# Tuning a minibinder against a bacterial cytoplasmic protein

The target is a cytoplasmic protein from bacteria: MAQNEQFDFKVDTDNLYREDAITDLKVASIRRMIPVGADGKDDPGRAPVFYGHTQIMTPQGPLPLQAKLAANNLGEAIEAFPKAMEQEMAQMVQQIRKMQEEEQQKKQRDDSRIIVPGR

The starting design is a helical minibinder of 72 residues: SFEVMRGIQNEIQRDIRRGARSGDISALRFNEKILRVLIPQARRTGAVSDRNFQRLLYLLRRAREFIRELQQ

In silico complex, binder last:
């Protein structure tokens, strides 16, 4: 546990949202965060926030994709969803491939050292 | 956020049980890489609470420790 870790359970009443979960029951999961005040009523002074989530199946297992959507309403969030997921997929695949290549190169180096005994 | 965290938690727990039973950690290795991507992403976007961020770090540590144990 980190030395600076101190759990604070105080609710930030200036940063409250009502969360809606919206899905097409197939590919899309959209979280719509509607700003609210401490009384639970809508706070029109703050803009809503949208997040998208999906997953794709790979030979190694499911790969979750998630991103903040550039949107001010649900219609815009739905329109933004495909490209946001495509961009997130490209980034994750690239990062995972790099990690796999590093593991493979390290394994080949270690196997070569075992085959050539030192003196 | 909560549903994503519960899903990842279930996957890691399932992967560790499989590894302990059969020695097959291929799914765990994949999910460990996913966590290594998700943790910086969660920090950058602010999409997770500090508590959920610490849970992601905990899951990553458990995965890495188990992988290390089976590589002995």
């Amino acid at each position: 546990m980190a030395q600076n870790e101190q759990f604070d359970f105080k609710v930030d009443t200036d940063n409250l949202y009502r969360e809606d979960a919206i899905t097409d029951l197939k590919v899309a999961s959209i979280r719509r965060m509607i700003p609210v005040g401490a009384d639970g009523k809508d706070d029109p002074g703050r803009a809503p926030v949208f997040y998208g989530h999906t997953q794709i199946m790979t030979p190694q297992g499911p790969l979750p994709l998630q991103a903040k959507l550039a949107a001010n309403n649900l219609g815009e969030a739905i329109e933004a969803f495909p490209k946001a997921m495509e961009q997130e997929m490209a980034q994750m695949v690239q990062q995972i491939r790099k990690m796999q290549e590093e593991e493979q190169q390290k394994k080949q180096r270690d196997d070569s050292r075992i085959i050539v005994p030192g003196r | 956020s909560f549903e994503v965290m519960r899903g990842i938690q279930n996957e890691i727990q399932r992967d560790i049980r499989r590894g302990a039973r059969s020695g097959d950690i291929s799914a765990l290795r994949f999910n460990e890489k996913i966590l290594r991507v998700l943790i910086p992403q969660a920090r950058r976007t602010g999409a997770v609470s500090d508590r959920n961020f610490q849970r992601l770090l905990y899951l990553l540590r458990r995965a890495r420790e188990f992988i290390r144990e089976l590589q002995q």

The site combines a helix and several strands of the target. The helix presents nonpolar M92, I96 and M99 between acidic E88 and E103. Beside it, a loop bearing Q60 and G61 leads into a strand carrying L63, P64 and Q66. The binder lays its second helix across this surface, and the loop that follows reaches target Y51.

All structures and binding outcomes described here are computed, not measured. Each step is compared with the parent sequence, meaning the best design up to that point.

## Step 1: D50P

Binder D50, in helix 3, has no lasting contact with the target. The predicted outcome of D50P is a binder far looser than the parent sequence. The variant cannot be placed reliably on the target. Proline restricts the backbone and may distort the start of helix 3, but no interface contact explains the loss.

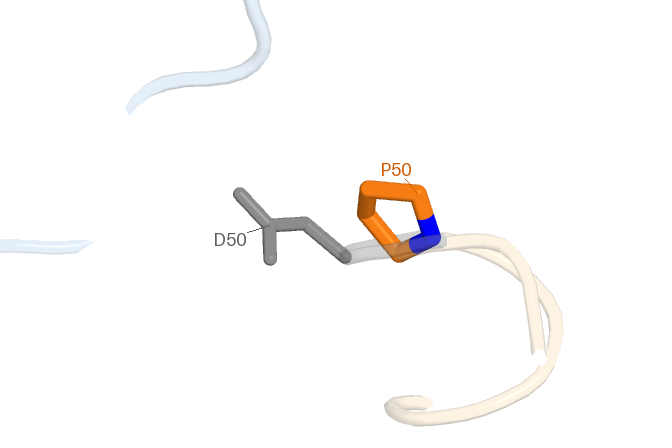
D50P is overlaid on the earlier pose, with the old side chain gray and the new one orange; target residues, blue in close-ups, are too distant to appear. Each close-up shows one of several predicted models, with close polar atoms joined by dashes; only those that persist from model to model count as bonds in the text.

## Step 2: L38I and R51Q

Binder L38, in helix 2, rests against target Q66 and M92, while binder R51, in helix 3, grazes target F9. With L38I and R51Q, the binder is predicted to grip the target far worse. No dependable bound arrangement emerges. Isoleucine branches close to the backbone and may fit poorly where leucine sits, although either mutation could be responsible.

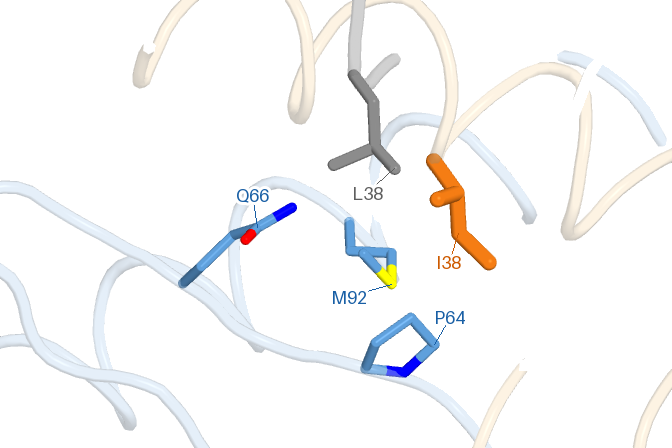
L38I is shown with target P64, Q66 and M92.

## Step 3: A47E

Binder A47 lies in the loop after helix 2, against target Y51. Judged against the parent sequence, the A47E variant's predicted hold on the target is firmer.

Glutamate keeps the Y51 contact, and the binder shifts so that its E3 and V4 meet target R31, with V4 also reaching target Q66. Binder E32 escapes the like charge of target E103, although binder Q41 loses its hydrogen bond to target E88. The longer side chain may favor a seating that brings helix 1 into play. A47E is carried forward.

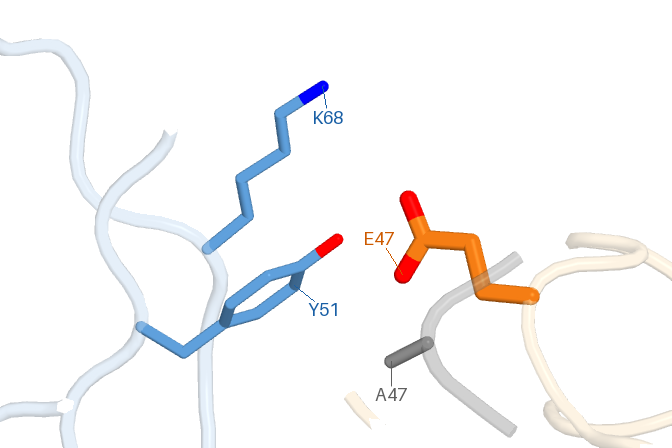
A47E is shown with target Y51 and K68.

## Step 4: V4F

Binder V4, in helix 1, now touches target R31, H53 and Q66. V4F in this part of the interface is predicted to disfavor binding. The binder moves, and phenylalanine retains only the Q66 contact. Binder E3 loses its packing and salt bridge with target R31, and binder I8 leaves target H53. In this sequence, the larger ring seems to displace helix 1 without compensation.

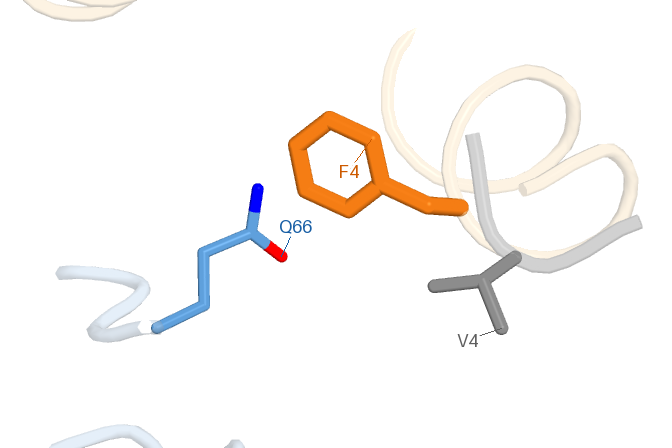
V4F is shown with target Q66, the old binder overlaid on the new pose.

## Step 5: I34L

Binder I34, in helix 2, sits against L63 and P64 of the target strand. For I34L, the expected result is a much looser binder than the parent sequence. No convincing complex forms in the prediction. Because these side chains are equal in size and similarly nonpolar, the strand probably calls for the particular shape of isoleucine.

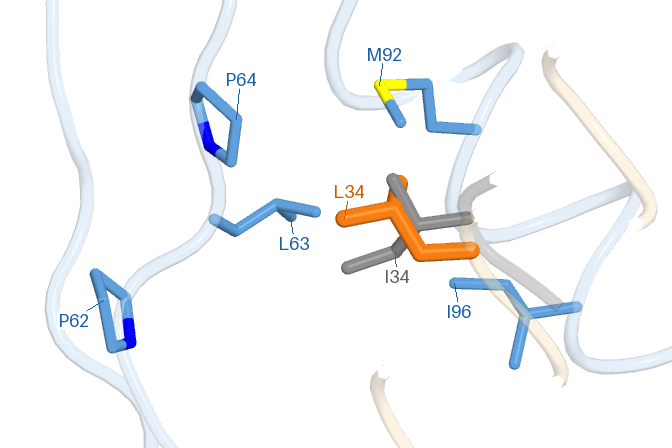
I34L is shown among target P62, L63, P64, M92 and I96.

## Step 6: F2T

Binder F2, early in helix 1, makes no consistent target contact. With F2T, the binder's computed grip is far worse, and its position on the target becomes uncertain. The contacts offer no explanation, though the ring may help stabilize the binder's own fold.

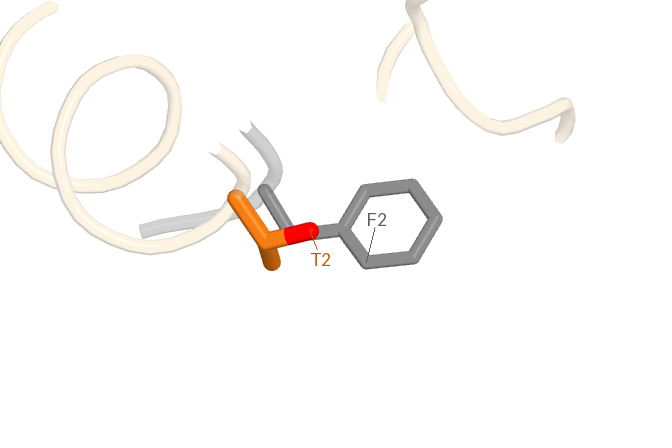
F2T is overlaid on the earlier pose, with no target residue near enough to draw.

## Step 7: N31W

Binder N31 lies in helix 2 but does not steadily engage the target. Against the parent sequence, the N31W variant's modelled hold is far looser. It finds no well-defined placement. Tryptophan may be too bulky for a position so near the contacts made by binder F30 and I34.

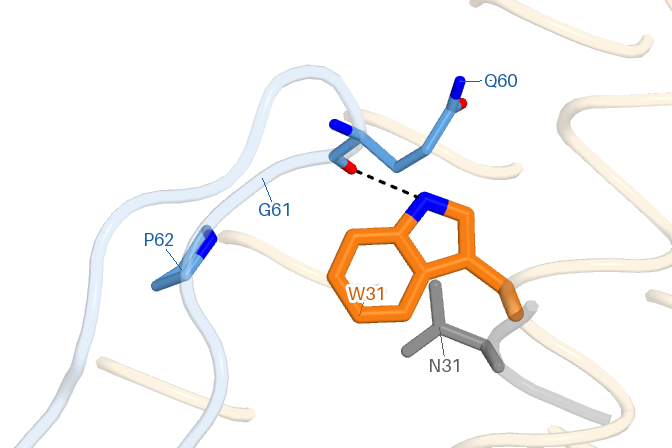
N31W is shown beside target Q60, G61 and P62.

## Step 8: Q41H

Binder Q41, in helix 2, brushes E88, Q91 and Q95 of the target helix. Q41H is predicted to disfavor binding strongly, and it leaves the bound geometry unresolved. Histidine is shorter and stiffer than glutamine and may suit these polar neighbors less well, but such light contacts hardly explain so large a loss.

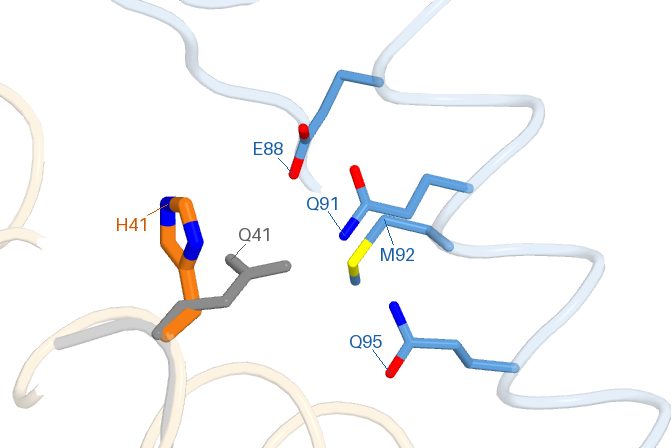
Q41H is overlaid on the earlier pose near target E88, Q91, M92 and Q95.

## Step 9: F30A

Binder F30, in helix 2, lies against target Q60, G61, L63 and I96. The predicted outcome of F30A is a binder far looser than the parent sequence, with no reliable placement. The ring spans the target's loop and helix, and alanine's methyl group probably leaves that space unfilled.

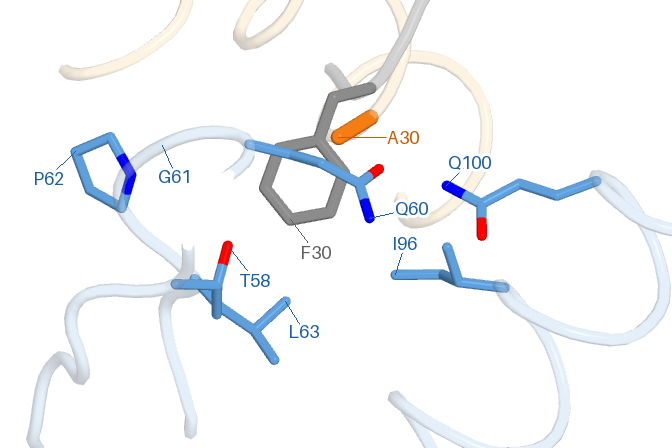
F30A is overlaid on the earlier pose among target residues including Q60, G61, L63 and I96.

## Step 10: L38Q and Q41S

In the parent sequence, binder L38 contacts target M92, and binder Q41 skims target E88, Q91 and Q95. With L38Q and Q41S, the binder is expected to grip the target worse.

Binder Q38 only grazes target P64 and Q66, and S41 has no steady partner. The binder shifts, bringing its R55 onto target F7 while its V4 and I8 lose contacts with target R31, Q66 and H53. Serine may be too short to reach the target helix, but the two effects cannot be separated here.

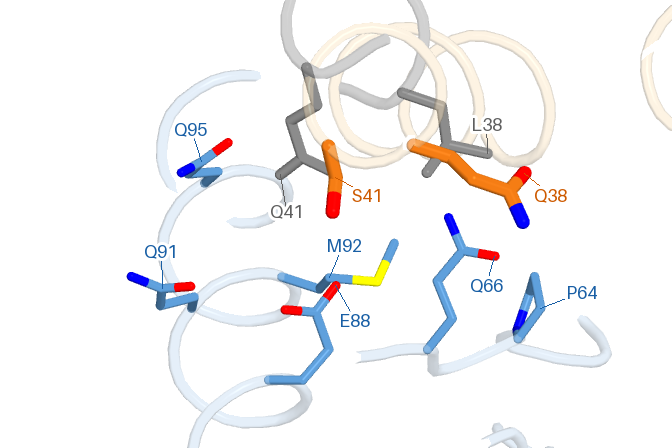
L38Q and Q41S are shown with target P64, Q66, E88, Q91, M92 and Q95.

## Step 11: V4F and L38Q

Binder V4 touches target R31, H53 and Q66, and binder L38 touches target M92. Together, V4F and L38Q are predicted to favor binding.

In a shifted pose, binder Q38 hydrogen bonds to the backbone of target P64 and lies against Q66 and M92. Binder I34 also reaches M92, and binder Q41 hydrogen bonds to target E88 and the Q66 backbone. Binder F4 touches only Q66, and helix 1 gives up the same contacts as in step 4.

Since V4F alone is unfavorable, L38Q makes the difference when F4 is present, plausibly because its amide bonds to the strand as leucine cannot. Step 10 suggests that this benefit depends on F4, Q41 or both. Both mutations join A47E in the parent sequence.

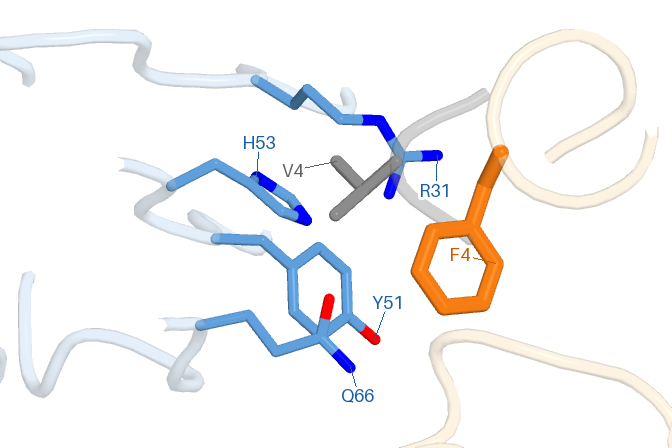
V4F is shown with target R31, Y51, H53 and Q66.

## Step 12: E47Y

Binder E47 now forms a salt bridge with target R31 and a hydrogen bond to H53, and it meets Y51 through packing and a backbone hydrogen bond. Compared with the parent sequence, the E47Y variant's predicted hold is much looser.

Tyrosine keeps only the packing against Y51. Binder F30 parts from target I96, and binder Q38 and Q41 lose contacts with target Q66. A rigid ring in this loop may unsettle the seating of helix 2.

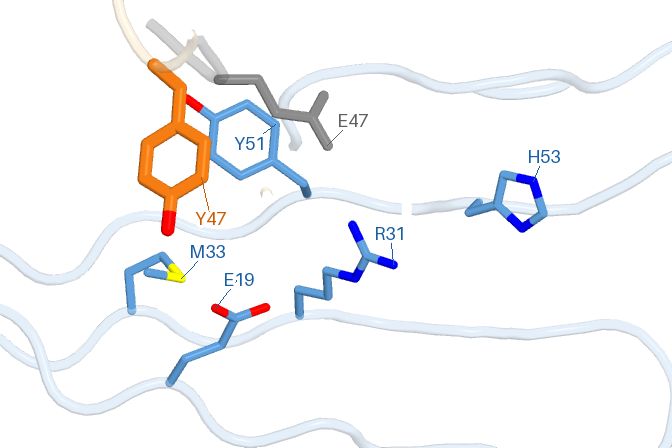
E47Y is shown with target E19, R31, M33, Y51 and H53.

## Step 13: N31R and Q41R

Binder N31 lightly touches target P62, while binder Q41 hydrogen bonds to target E88, Q91 and the Q66 backbone. N31R and Q41R together are computed to disfavor binding strongly.

Binder R31 finds no steady partner. Binder R41 forms a salt bridge with target E88, and binder F30 gains target L63, but binder Q38 loses its contacts with target P64, Q66 and M92. The new charge pair apparently cannot repay that loss, which either arginine might cause.

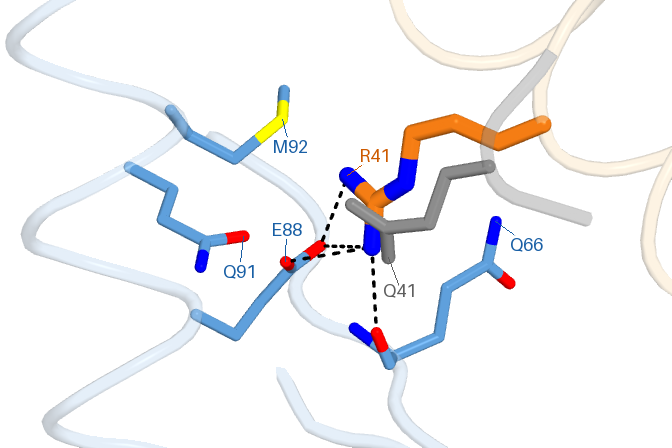
Q41R is shown with target Q66, E88, Q91 and M92.

## Step 14: K33R and E47A

Binder K33, in helix 2, stretches along target I96, M99 and Q100 and pairs with E103. Binder E47 engages target R31, Y51 and H53. With K33R and E47A, the predicted grip is far worse, and no credible complex emerges. Alanine cannot make glutamate's side-chain bonds, and arginine's broad tip may fit poorly despite keeping the charge. Neither effect is isolated.

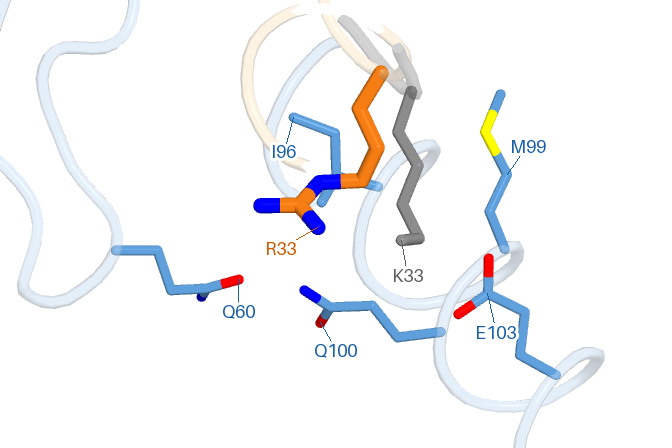
K33R is overlaid on the earlier pose with target Q60, I96, M99, Q100 and E103.

## Step 15: E47V

Binder E47 still links the loop to target R31, Y51 and H53. Judged against the parent sequence, the E47V variant's computed hold is far looser. Its placement is unresolved. Valine is short and branches next to the backbone, so it may lack the reach or flexibility this position needs.

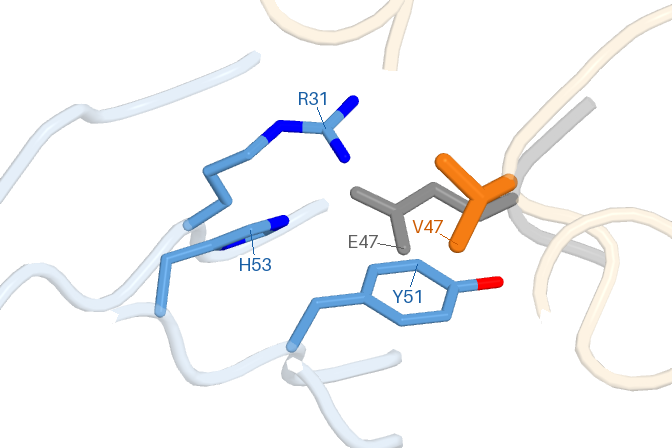
E47V is overlaid on the earlier pose with target R31, Y51 and H53.

## Step 16: I34L

Binder I34 now touches target M92 as well as L63 and P64. In this setting, I34L is predicted to disfavor binding heavily, again leaving no trustworthy bound structure. The same result in two parent sequences strengthens the inference that side-chain shape matters here.

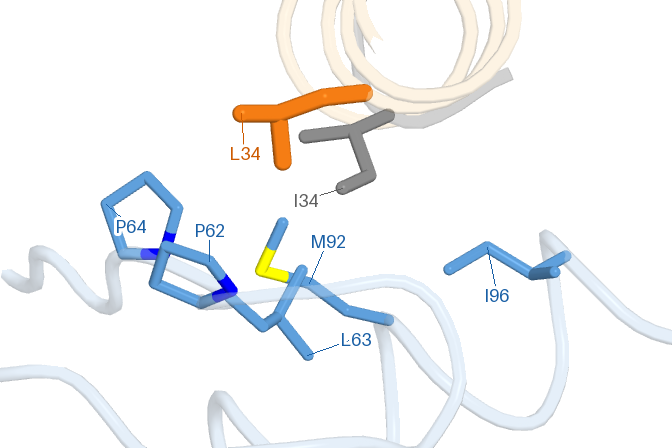
I34L is shown with target P62, L63, P64, M92 and I96.

## Step 17: R29E and E47Q

Binder R29, in helix 2, forms a salt bridge with target E103, as binder E47 does with target R31. The predicted outcome of R29E with E47Q is a binder on par with the parent sequence, which stays in place.

Binder E29 has no lasting contact, while Q47 hydrogen bonds to target R31 and rests on Y51. Hydrogen bonds from binder Q41 to target Q91 and from binder G46 to target Y51 disappear. Neither salt bridge seems essential, although opposing effects could cancel.

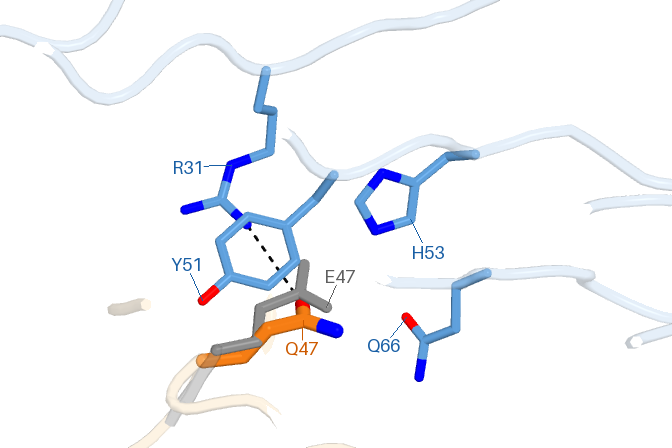
E47Q is shown with target R31, Y51, H53 and Q66.

## Step 18: E47M

Binder E47 makes largely polar contacts with target R31, Y51 and H53. With E47M, the binder is predicted to grip the target better.

Methionine gives up the polar bonds and settles against target Y51, Q66 and A67, while binder Q41 loses its hydrogen bond to target Q91. Like glutamate and glutamine, methionine is long and flexible, which suggests that reach and fit matter more here than charge. E47M is carried forward.

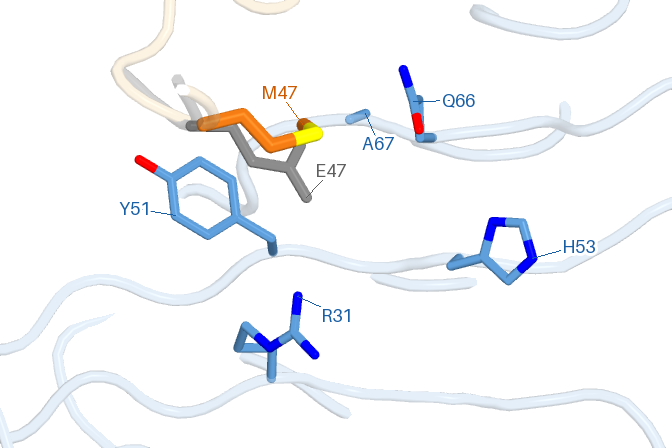
E47M is shown with target R31, Y51, H53, Q66 and A67.

## Step 19: Q41Y

Binder Q41 now makes only glancing contact with target E88. Relative to the parent sequence, the Q41Y variant's expected hold is far looser, with no settled position on the target. As with histidine, a ring may fit poorly between the target's helix and strand, though the contacts alone do not establish this.

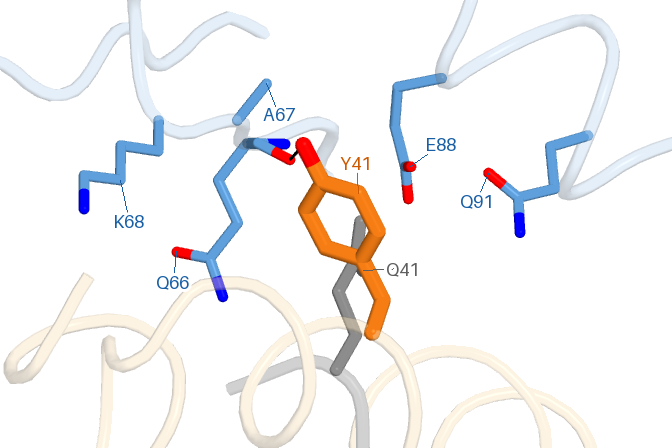
Q41Y is shown with target Q66, A67, K68, E88 and Q91.

## What this target wants from a binder

The best design comes from step 18. It carries V4F, L38Q and A47M relative to the start and is predicted to bind far better, with a confidently modelled interface.

Its sequence is: SFEFMRGIQNEIQRDIRRGARSGDISALRFNEKILRVQIPQARRTGMVSDRNFQRLLYLLRRAREFIRELQQ

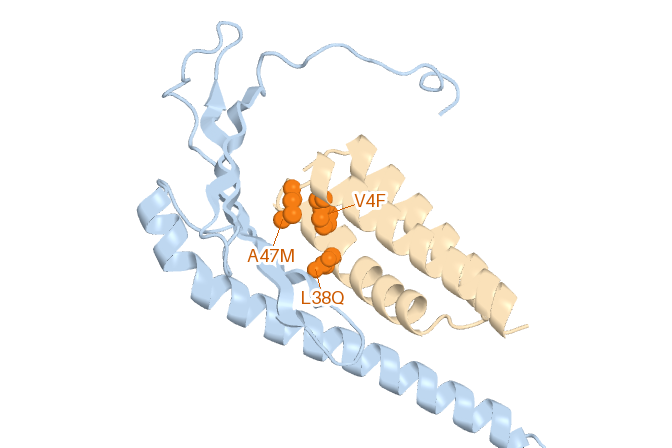
The final complex shows the target in pale blue and the binder in pale orange, with side chains that differ from the start as orange spheres.

The predictions favor an interface carried by binder helix 2. A large nonpolar ring at position 30 spans the target's loop and I96, and isoleucine at 34 fits target L63, P64 and M92. Binder K33, R36 and V37 cover the target helix, though none is tested alone. Glutamine at 38 bonds to the target strand and is favored in the company of binder F4 and Q41. At loop position 47, the predictions prefer a long, flexible side chain against target Y51, with methionine the best of those tried.

They disfavor alanine at binder position 30, tryptophan at 31, leucine at 34, rings at 41, and short or aromatic side chains at 47. Away from the interface, they also favor keeping binder F2 and avoiding proline at 50, perhaps to preserve the fold that presents helix 2 to the target.